How does a small helical binder hold on to a surface where greasy side chains sit among charges and exposed backbone? That was the problem at this site on an archaeal ribonuclease HI, which combined helix, strand and loop in one patch.

The target sequence: MSCILFFDGACRGNPGPMAIGVVLMKNGKKLAELSKRLGIGTNNIAEWNALVEGLKLAMAHGCKELEVRGDSQLVIRQIKGQYMVKSDNLIPLFNEAKKLCCNFEKIDFKWINREENARTDTLSNDALDMKIREK

The starting 66-residue minibinder: QEPDPEDERRYDEMRRLIMEVGLAMGFKEHVIRKFMIIHISELYPYKEAKVFKEAAAKLLKKFGKQ

Predicted complex (target, then binder):
Amino acid sequence: MSCILFFDGACRGNPGPMAIGVVLMKNGKKLAELSKRLGIGTNNIAEWNALVEGLKLAMAHGCKELEVRGDSQLVIRQIKGQYMVKSDNLIPLFNEAKKLCCNFEKIDFKWINREENARTDTLSNDALDMKIREK
Amino acid sequence: QEPDPEDERRYDEMRRLIMEVGLAMGFKEHVIRKFMIIHISELYPYKEAKVFKEAAAKLLKKFGKQ
């Protein structure tokens, strides 16, 4: 089963409230979405969490071949082995992402511009905005 | 954090050597790229090309048996 995964992390402040947006596609059709608020952190922590949660979502839907797209140049380069992950708070997320990648028969990562990642951007920002309405 | 240019150059060379070794062993490119995602950081301590290639070949052989 061949799928396309989009991910985005958002953070208001650095540090500040974090959220993620994830979209999973197959044959031009949406299989699933995720919009989730996280706690306080950094933009890079939010982006890495979005990748990890996206990979879990793709696994749960039985994707065997996966193309992963994101607009964070740092995260895409790091998972592709183009930049070292040095930050202690990112290393656990990096290790989890690598472990999850083992579950796919084929996986590729592509950096895309923000305009190509609009739905996940909306999902992550909607999750951040919904905190105003929490009970 | 800003990328260190020396680390970037080193990772570029590591990826080049892994691709060379993996192709010589008969792996398809997409298998080698998945191997890089999962295992390239484990090869960081091997600074000499000969030792690096030997370590990469060992890991690739184990990876390919799965």
């Amino acid at each position: 089963m061949s799928c396309i995964l989009f991910f985005d992390g958002a953070c208001r402040g650095n540090p500040g409230p974090m959220a993620i947006g994830v979209v999973l596609m197959k044959n031009g059709k949406k299989l699933a979405e995720l919009s989730k608020r996280l706690g306080i952190g950094t933009n890079n922590i939010a982006e890495w969490n979005a990748l990890v949660e996206g990979l879990k979502l793709a696994m749960a839907h039985g994707c065997k071949e996966l193309e992963v797209r994101g607009d964070s140049q740092l995260v895409i380069r790091q998972i592709k082995g183009q930049y070292m992950v040095k930050s202690d708070n990112l290393i656990p997320l990096f290790n989890e992402a690598k472990k999850l990648c083992c579950n796919f028969e084929k996986i590729d990562f592509k950096w895309i511009n923000r305009e190509e990642n609009a739905r996940t951007d909306t999902l992550s920002n909607d999750a951040l905005d919904m905190k105003i309405r929490e009970k | 954090q800003e990328p260190d240019p020396e680390d970037e150059r080193r990772y570029d060379e590591m990826r080049r050597l892994i691709m060379e070794v993996g192709l010589a062993m008969g792996f398809k490119e997409h298998v080698i790229r998945k191997f890089m995602i999962i295992h390239i950081s484990e090869l960081y301590p091997y600074k000499e090309a000969k030792v690096f290639k030997e370590a990469a070949a060992k890991l690739l052989k184990k990876f390919g048996k799965q």

All structures, and every verdict on whether binding rose, fell or held, were computed rather than measured. Each candidate was made from the parent sequence, meaning the best design up to that point, and mutations always refer to the binder.

The first candidate combined P3D, D7Y, Y11N and R33G. P3, in the opening loop, had touched target Y83, while Y11 in helix 1 lay against target G81, Q82 and M84. D7 (helix 1) and R33 (helix 2) had formed salt bridges with target K86 and D108. Following these mutations, the binder was predicted to bind less tightly. Y7 and N11 both hydrogen-bonded to the target G81 backbone, but the new contacts apparently could not repay losses that included both salt bridges.

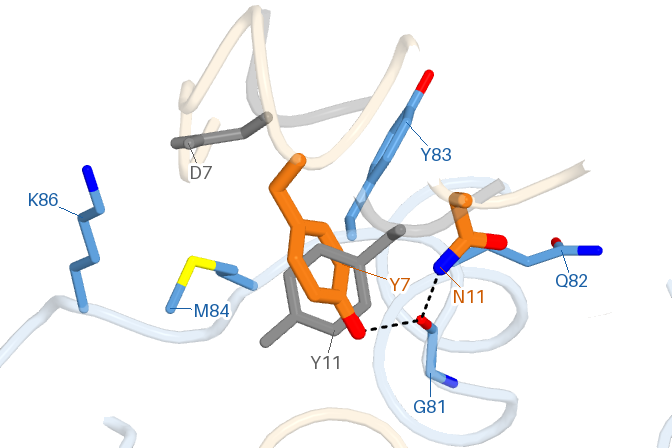
D7Y and Y11N near target G81 to M84 and K86, with old side chains gray, new ones orange and target residues blue. These views use one predicted model apiece and draw its polar contacts as dashes; the text follows the consensus of the predictions, so the two can differ.

E8D and R15L altered helix 1, where E8 had rested on target Y83 and R15 had hydrogen-bonded to the target G81 backbone. Set against the parent sequence, this was a far weaker predicted binder, with no reliable bound arrangement. Leucine's side chain cannot donate that hydrogen bond, though shortening E8 may also have mattered.

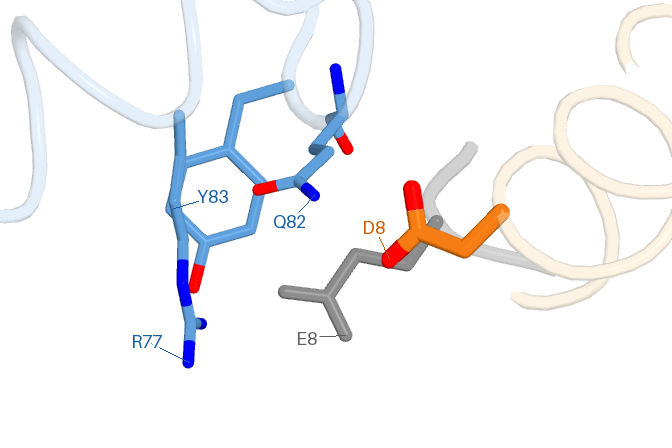
E8D overlaid on the parent pose, near target R77, Q82 and Y83.

E8R and H30F changed that same Y83 contact and a helix 2 histidine lying on target K106. Predicted affinity was similar, and the parent sequence stayed. F30 kept the K106 contact, R8 sat near the like charge of target R77, and binder I40 gained a contact with target G81 as R15 lost its hydrogen bond. Gains and losses may have cancelled.

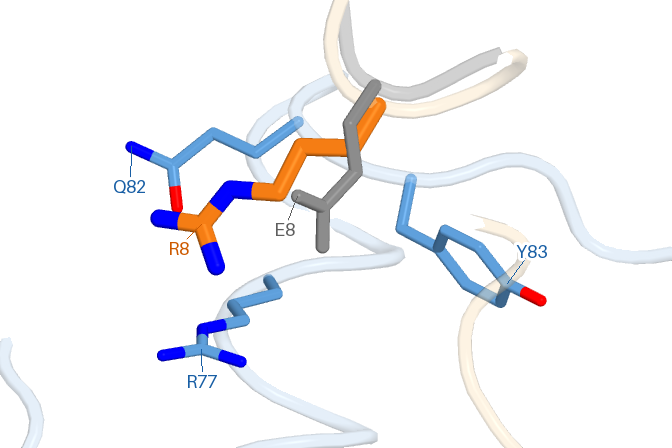
E8R beside target R77, Q82 and Y83.

M36I replaced a helix 2 methionine that had no consistent target contact. According to the structural model, it greatly increased binding, and it entered the parent sequence. I36 only grazed target K80, while binder K34 gained a hydrogen bond to the target C102 backbone. Those contacts hardly explain so large a gain; perhaps the stiffer, branched side chain helped seat the helix.

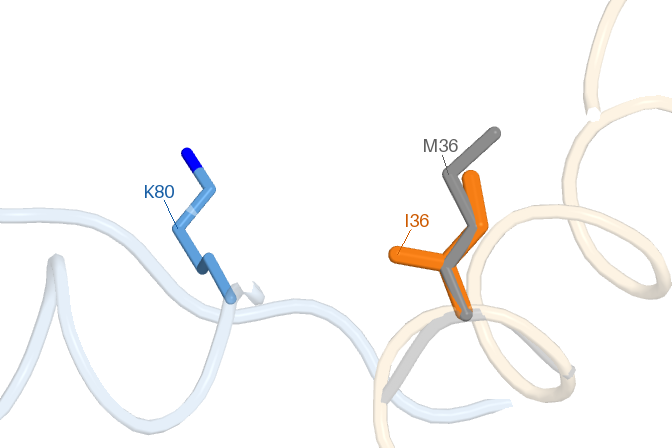
M36I next to target K80.

Y11M exchanged the tyrosine that now lay on target G81 and M84. The calculation suggested essentially unchanged binding, and the mutation was not kept. Methionine reached both residues, so a flexible hydrophobic chain seemed able to stand in for the ring.

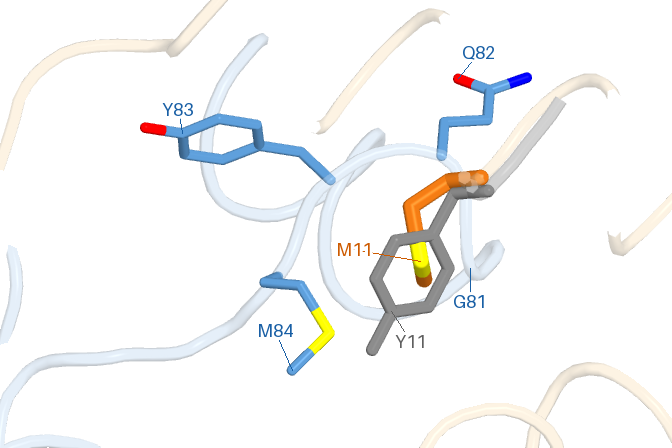
Y11M against target G81, Q82, Y83 and M84.

D4S, R15K, R33N and I38E came together. D4 in the opening loop had brushed target K86, the arginines had held target G81 and D108, and I38 in helix 2 had covered target C101 and C102. The binder was expected to bind much less tightly and could not be placed with confidence. Putting a carboxylate against nonpolar cysteines while altering both arginine contacts was a plausible cause.

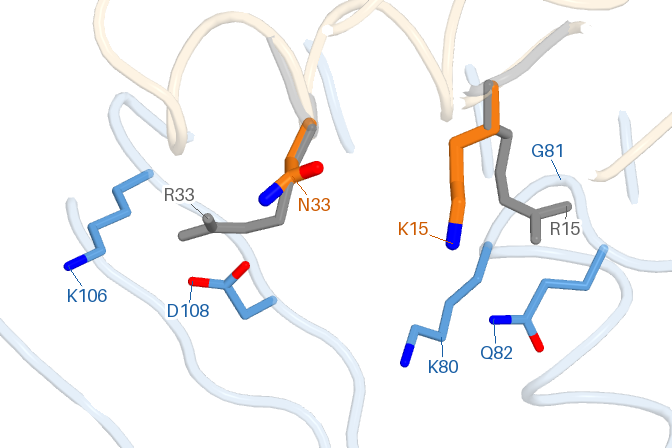
R15K and R33N overlaid on the parent pose, near target G81, Q82, K106 and D108.

Another candidate carried D12A, I40L, S41A and E48D. D12 (helix 1) and E48 (a loop) had made no lasting contact, while I40 and S41 in helix 2 had just reached target G81 and K98. This variant was a stronger predicted binder, and all four mutations were carried forward. L40 settled onto target G81, A41 lightly touched target F94 and K98, and binder D7 and R15 gained packing on target M84 and G81. A closer fit around that target loop probably helped, but no single mutation could be credited.

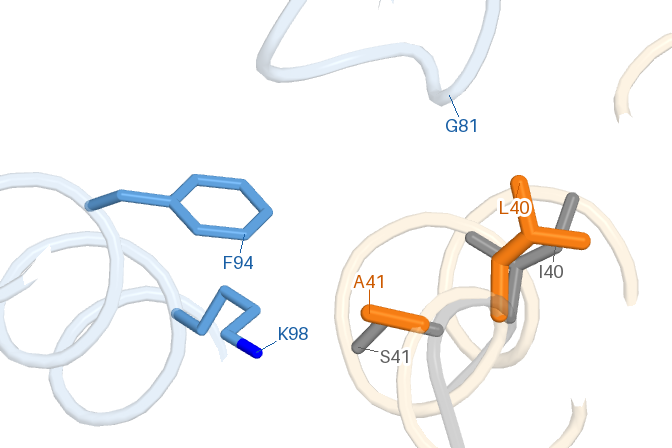
S41A and I40L with target G81, F94 and K98.

E8V and H30Y revisited the residues lying on target Y83 and K106. Computed affinity was higher, so both joined the parent sequence. The partners were unchanged. Valine may have offered the aromatic ring a better nonpolar surface, and tyrosine may have suited the lysine's long aliphatic stem, but their effects were not separated.

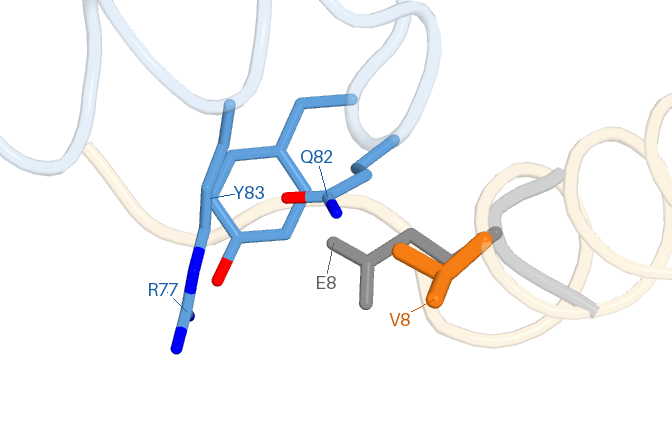
E8V beside target R77, Q82 and Y83.

V8A and R15D changed that new valine on target Y83 and the arginine on target G81 and Q82. In the model, binding decreased sharply. A8 scarcely reached Y83, D15 made no stable contact, and the salt bridge from binder R33 to target D108 disappeared too. Aspartate is short and cannot donate a hydrogen bond to a backbone carbonyl, which probably compounded the lost packing.

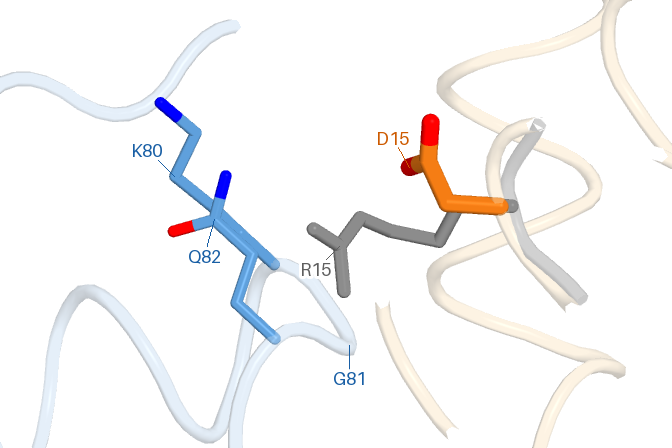
R15D near target K80, G81 and Q82.

D4P, R33K, I37V and L40K involved the light touch on target K86, the bridge to D108, the helix 2 isoleucine nestled among target I79, C101 and F109, and the leucine on G81. The prediction pointed to far poorer binding, without a dependable complex. Valine may have underfilled the hydrophobic patch, and lysine may have been costly to bury against the loop.

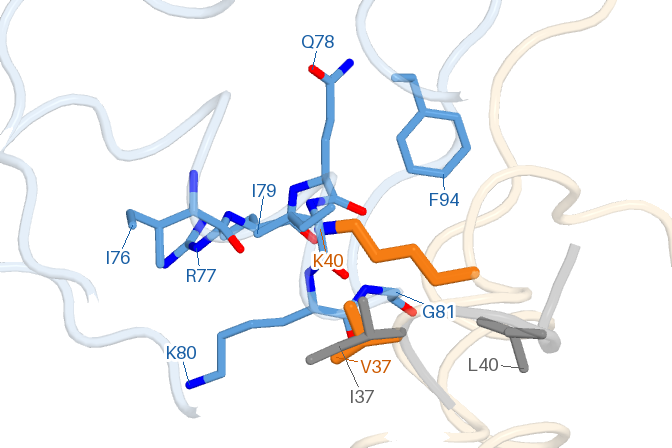
I37V and L40K overlaid on the parent pose, with target I76 to G81 and F94.

K34L, I37L, L40K and Y44E ran along helix 2. K34 had touched target C102 and hydrogen-bonded to the F104 backbone, I37 and L40 had covered the hydrophobic patch and G81, and Y44 had leaned on target M84. With these mutations, the binder was predicted to hold far less tightly. No convincing pose emerged, plausibly because a hydrogen bond donor was removed and two packing residues became charged.

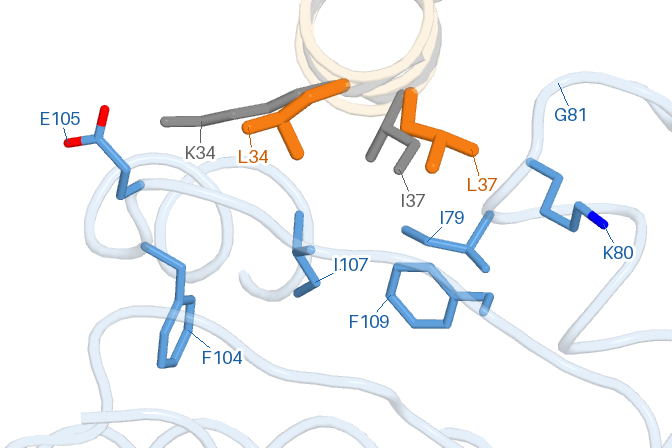
I37L and K34L overlaid on the parent pose, near target I79, F104, I107 and F109.

Y11W enlarged a ring that by then contacted target G81, Y83 and M84. Compared with the parent sequence, it was a much weaker binder in the model. Tryptophan kept G81 and M84 but lost Y83. Since methionine had been tolerated earlier with those same partners, the bulk and rigid shape of the indole seemed the likelier trouble.

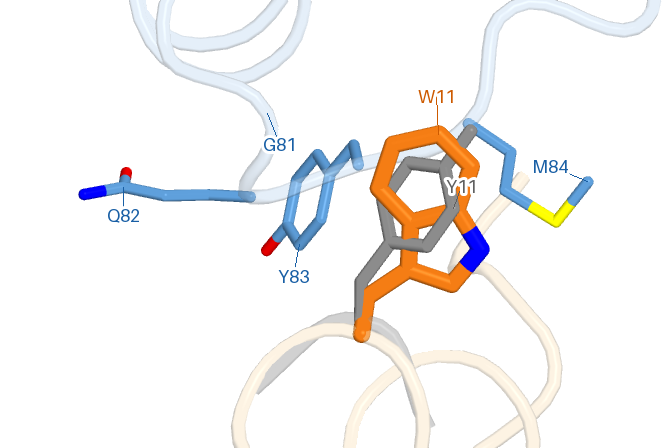
Y11W against target G81, Q82, Y83 and M84.

Y30W made the same exchange at the tyrosine on target K106. Modelled affinity was about the same, and tyrosine was retained. W30 still lay on K106, although binder K34 lost its packing on target C102. This position apparently had room for different rings.

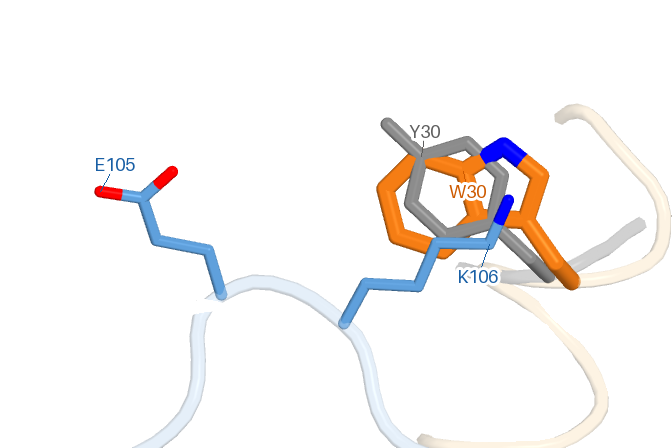
Y30W beside target E105 and K106.

D7E, Y44E, V51E and K65A followed. D7 had paired with target K86 and, like Y44, touched target M84; V51 and K65 in helix 3 had no regular target partner. According to the model, the set decreased binding. E7 preserved its contacts, but E44 only skimmed M84 and binder Y11 lost target G81. Thinner packing on the loop was a reasonable explanation, though indirect effects from helix 3 remained possible.

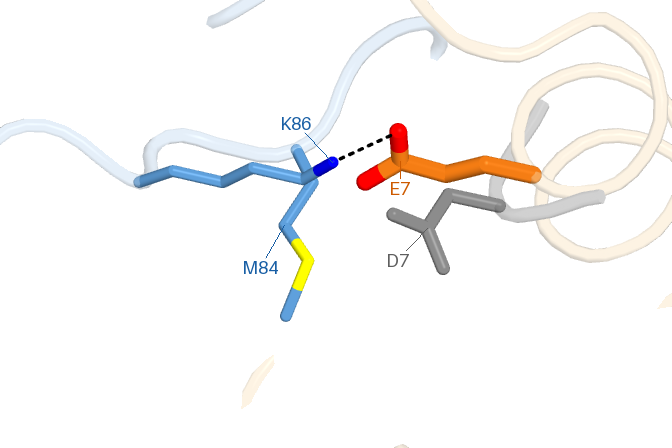
D7E with target M84 and K86.

D7S, Y11S, R33H and I38M replaced the partners of target K86 and D108, the tyrosine on the target loop, and the isoleucine over the cysteines. Computation suggested much poorer binding and gave no trustworthy placement. Two small serines probably left the loop poorly covered, and neither salt bridge was likely to survive.

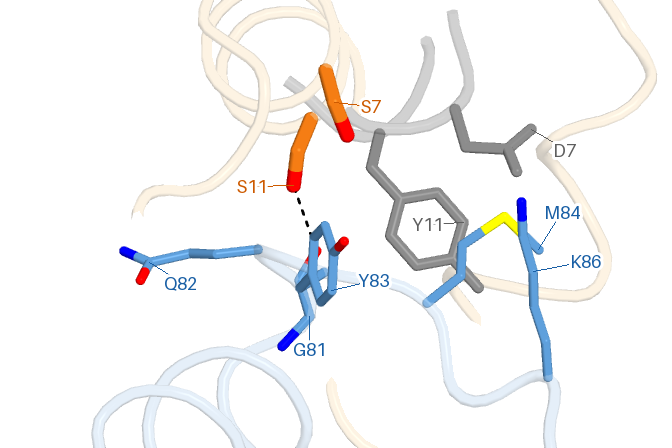
Y11S and D7S overlaid on the parent pose, near target G81 to M84 and K86.

Q1T, D4M, Y11N and Y30Q were tried together. Q1 had brushed target N44 and L74, D4 had brushed target K86, and the tyrosines had covered the target loop and K106. This binder was expected to bind far less tightly. T1 and M4 made no persistent contact, Q30 stayed on K106, and N11 traded packing for a hydrogen bond to the target G81 backbone. As in the first candidate, that looked like a poor trade, although it was never isolated.

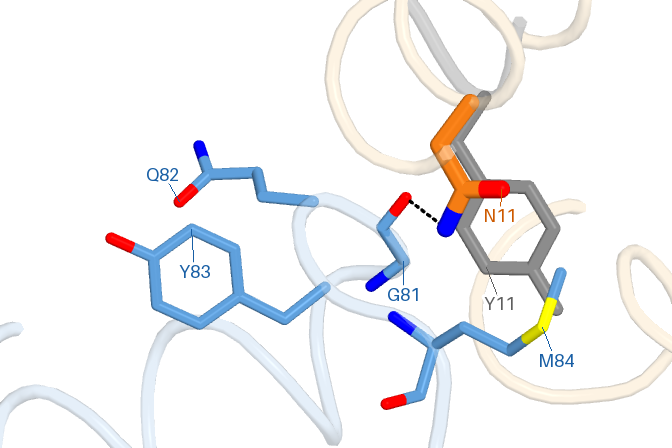
Y11N against target G81, Q82, Y83 and M84.

I38W changed only the isoleucine over target C101 and C102. Against the parent sequence, it was a far weaker predicted binder, with no well-defined bound position. The indole was probably too large for the space between the binder and target helices.

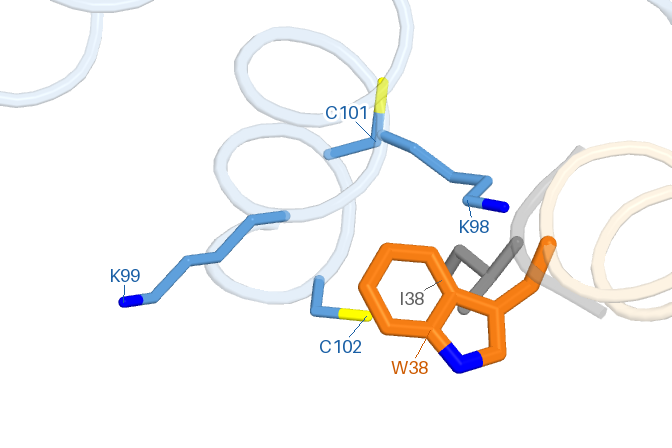
I38W near target K98, K99, C101 and C102.

P3F, D4Y, R33Y and I37W put aromatics where the binder had met target Y83, K86, D108 and the I79, C101 and F109 patch, respectively. Predicted affinity was far lower, and the complex could not be modelled reliably. Crowding at position 37 and removal of the charge facing D108 were both plausible contributors.

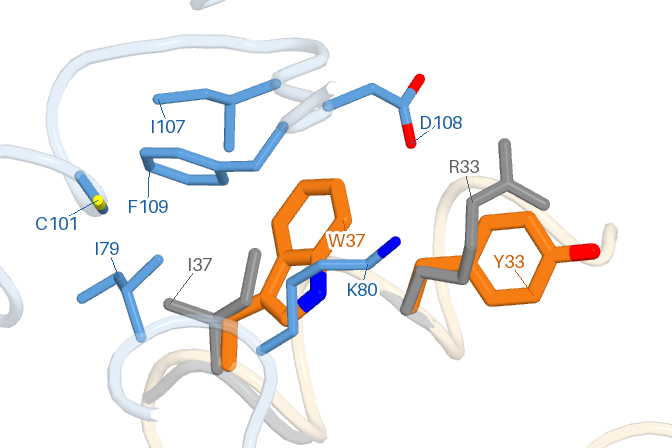
I37W and R33Y overlaid on the parent pose, near target I79, C101, D108 and F109.

The best design overall carried E8V, D12A, H30Y, M36I, I40L, S41A and E48D. It was predicted to bind far better than the start, with a confidently modelled interface.

Its sequence: QEPDPEDVRRYAEMRRLIMEVGLAMGFKEYVIRKFIIIHLAELYPYKDAKVFKEAAAKLLKKFGKQ

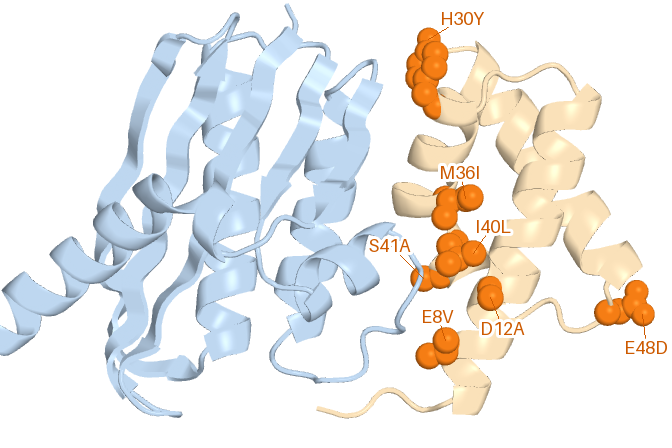
The whole final complex, with the target pale blue, the binder pale orange and side chains that differ from the start as orange spheres.

For this target, the predictions favored snug, moderately sized hydrophobic side chains flanked by specific polar contacts. On the target loop from G81 to M84, that meant binder P3, V8, L40 and Y44, with tyrosine at position 11 (methionine also served in an earlier parent). On the target patch of I79, C101, C102 and F109, it meant binder I37 and I38, with neighboring I36 giving the one gain traceable to a single mutation. Binder position 30 accepted several aromatic rings against target K106.

The favored polar contacts were salt bridges from binder D7 and R33 to target K86 and D108, and hydrogen bonds from binder R15 and K34 to the target backbone at G81 and F104. The predictions most clearly disfavored tryptophan at 11 or 38. With less certainty, because those mutations came in groups, they also disfavored small polar residues at 11, charges at 38, 40 or 44, and replacing R15, R33 or I37.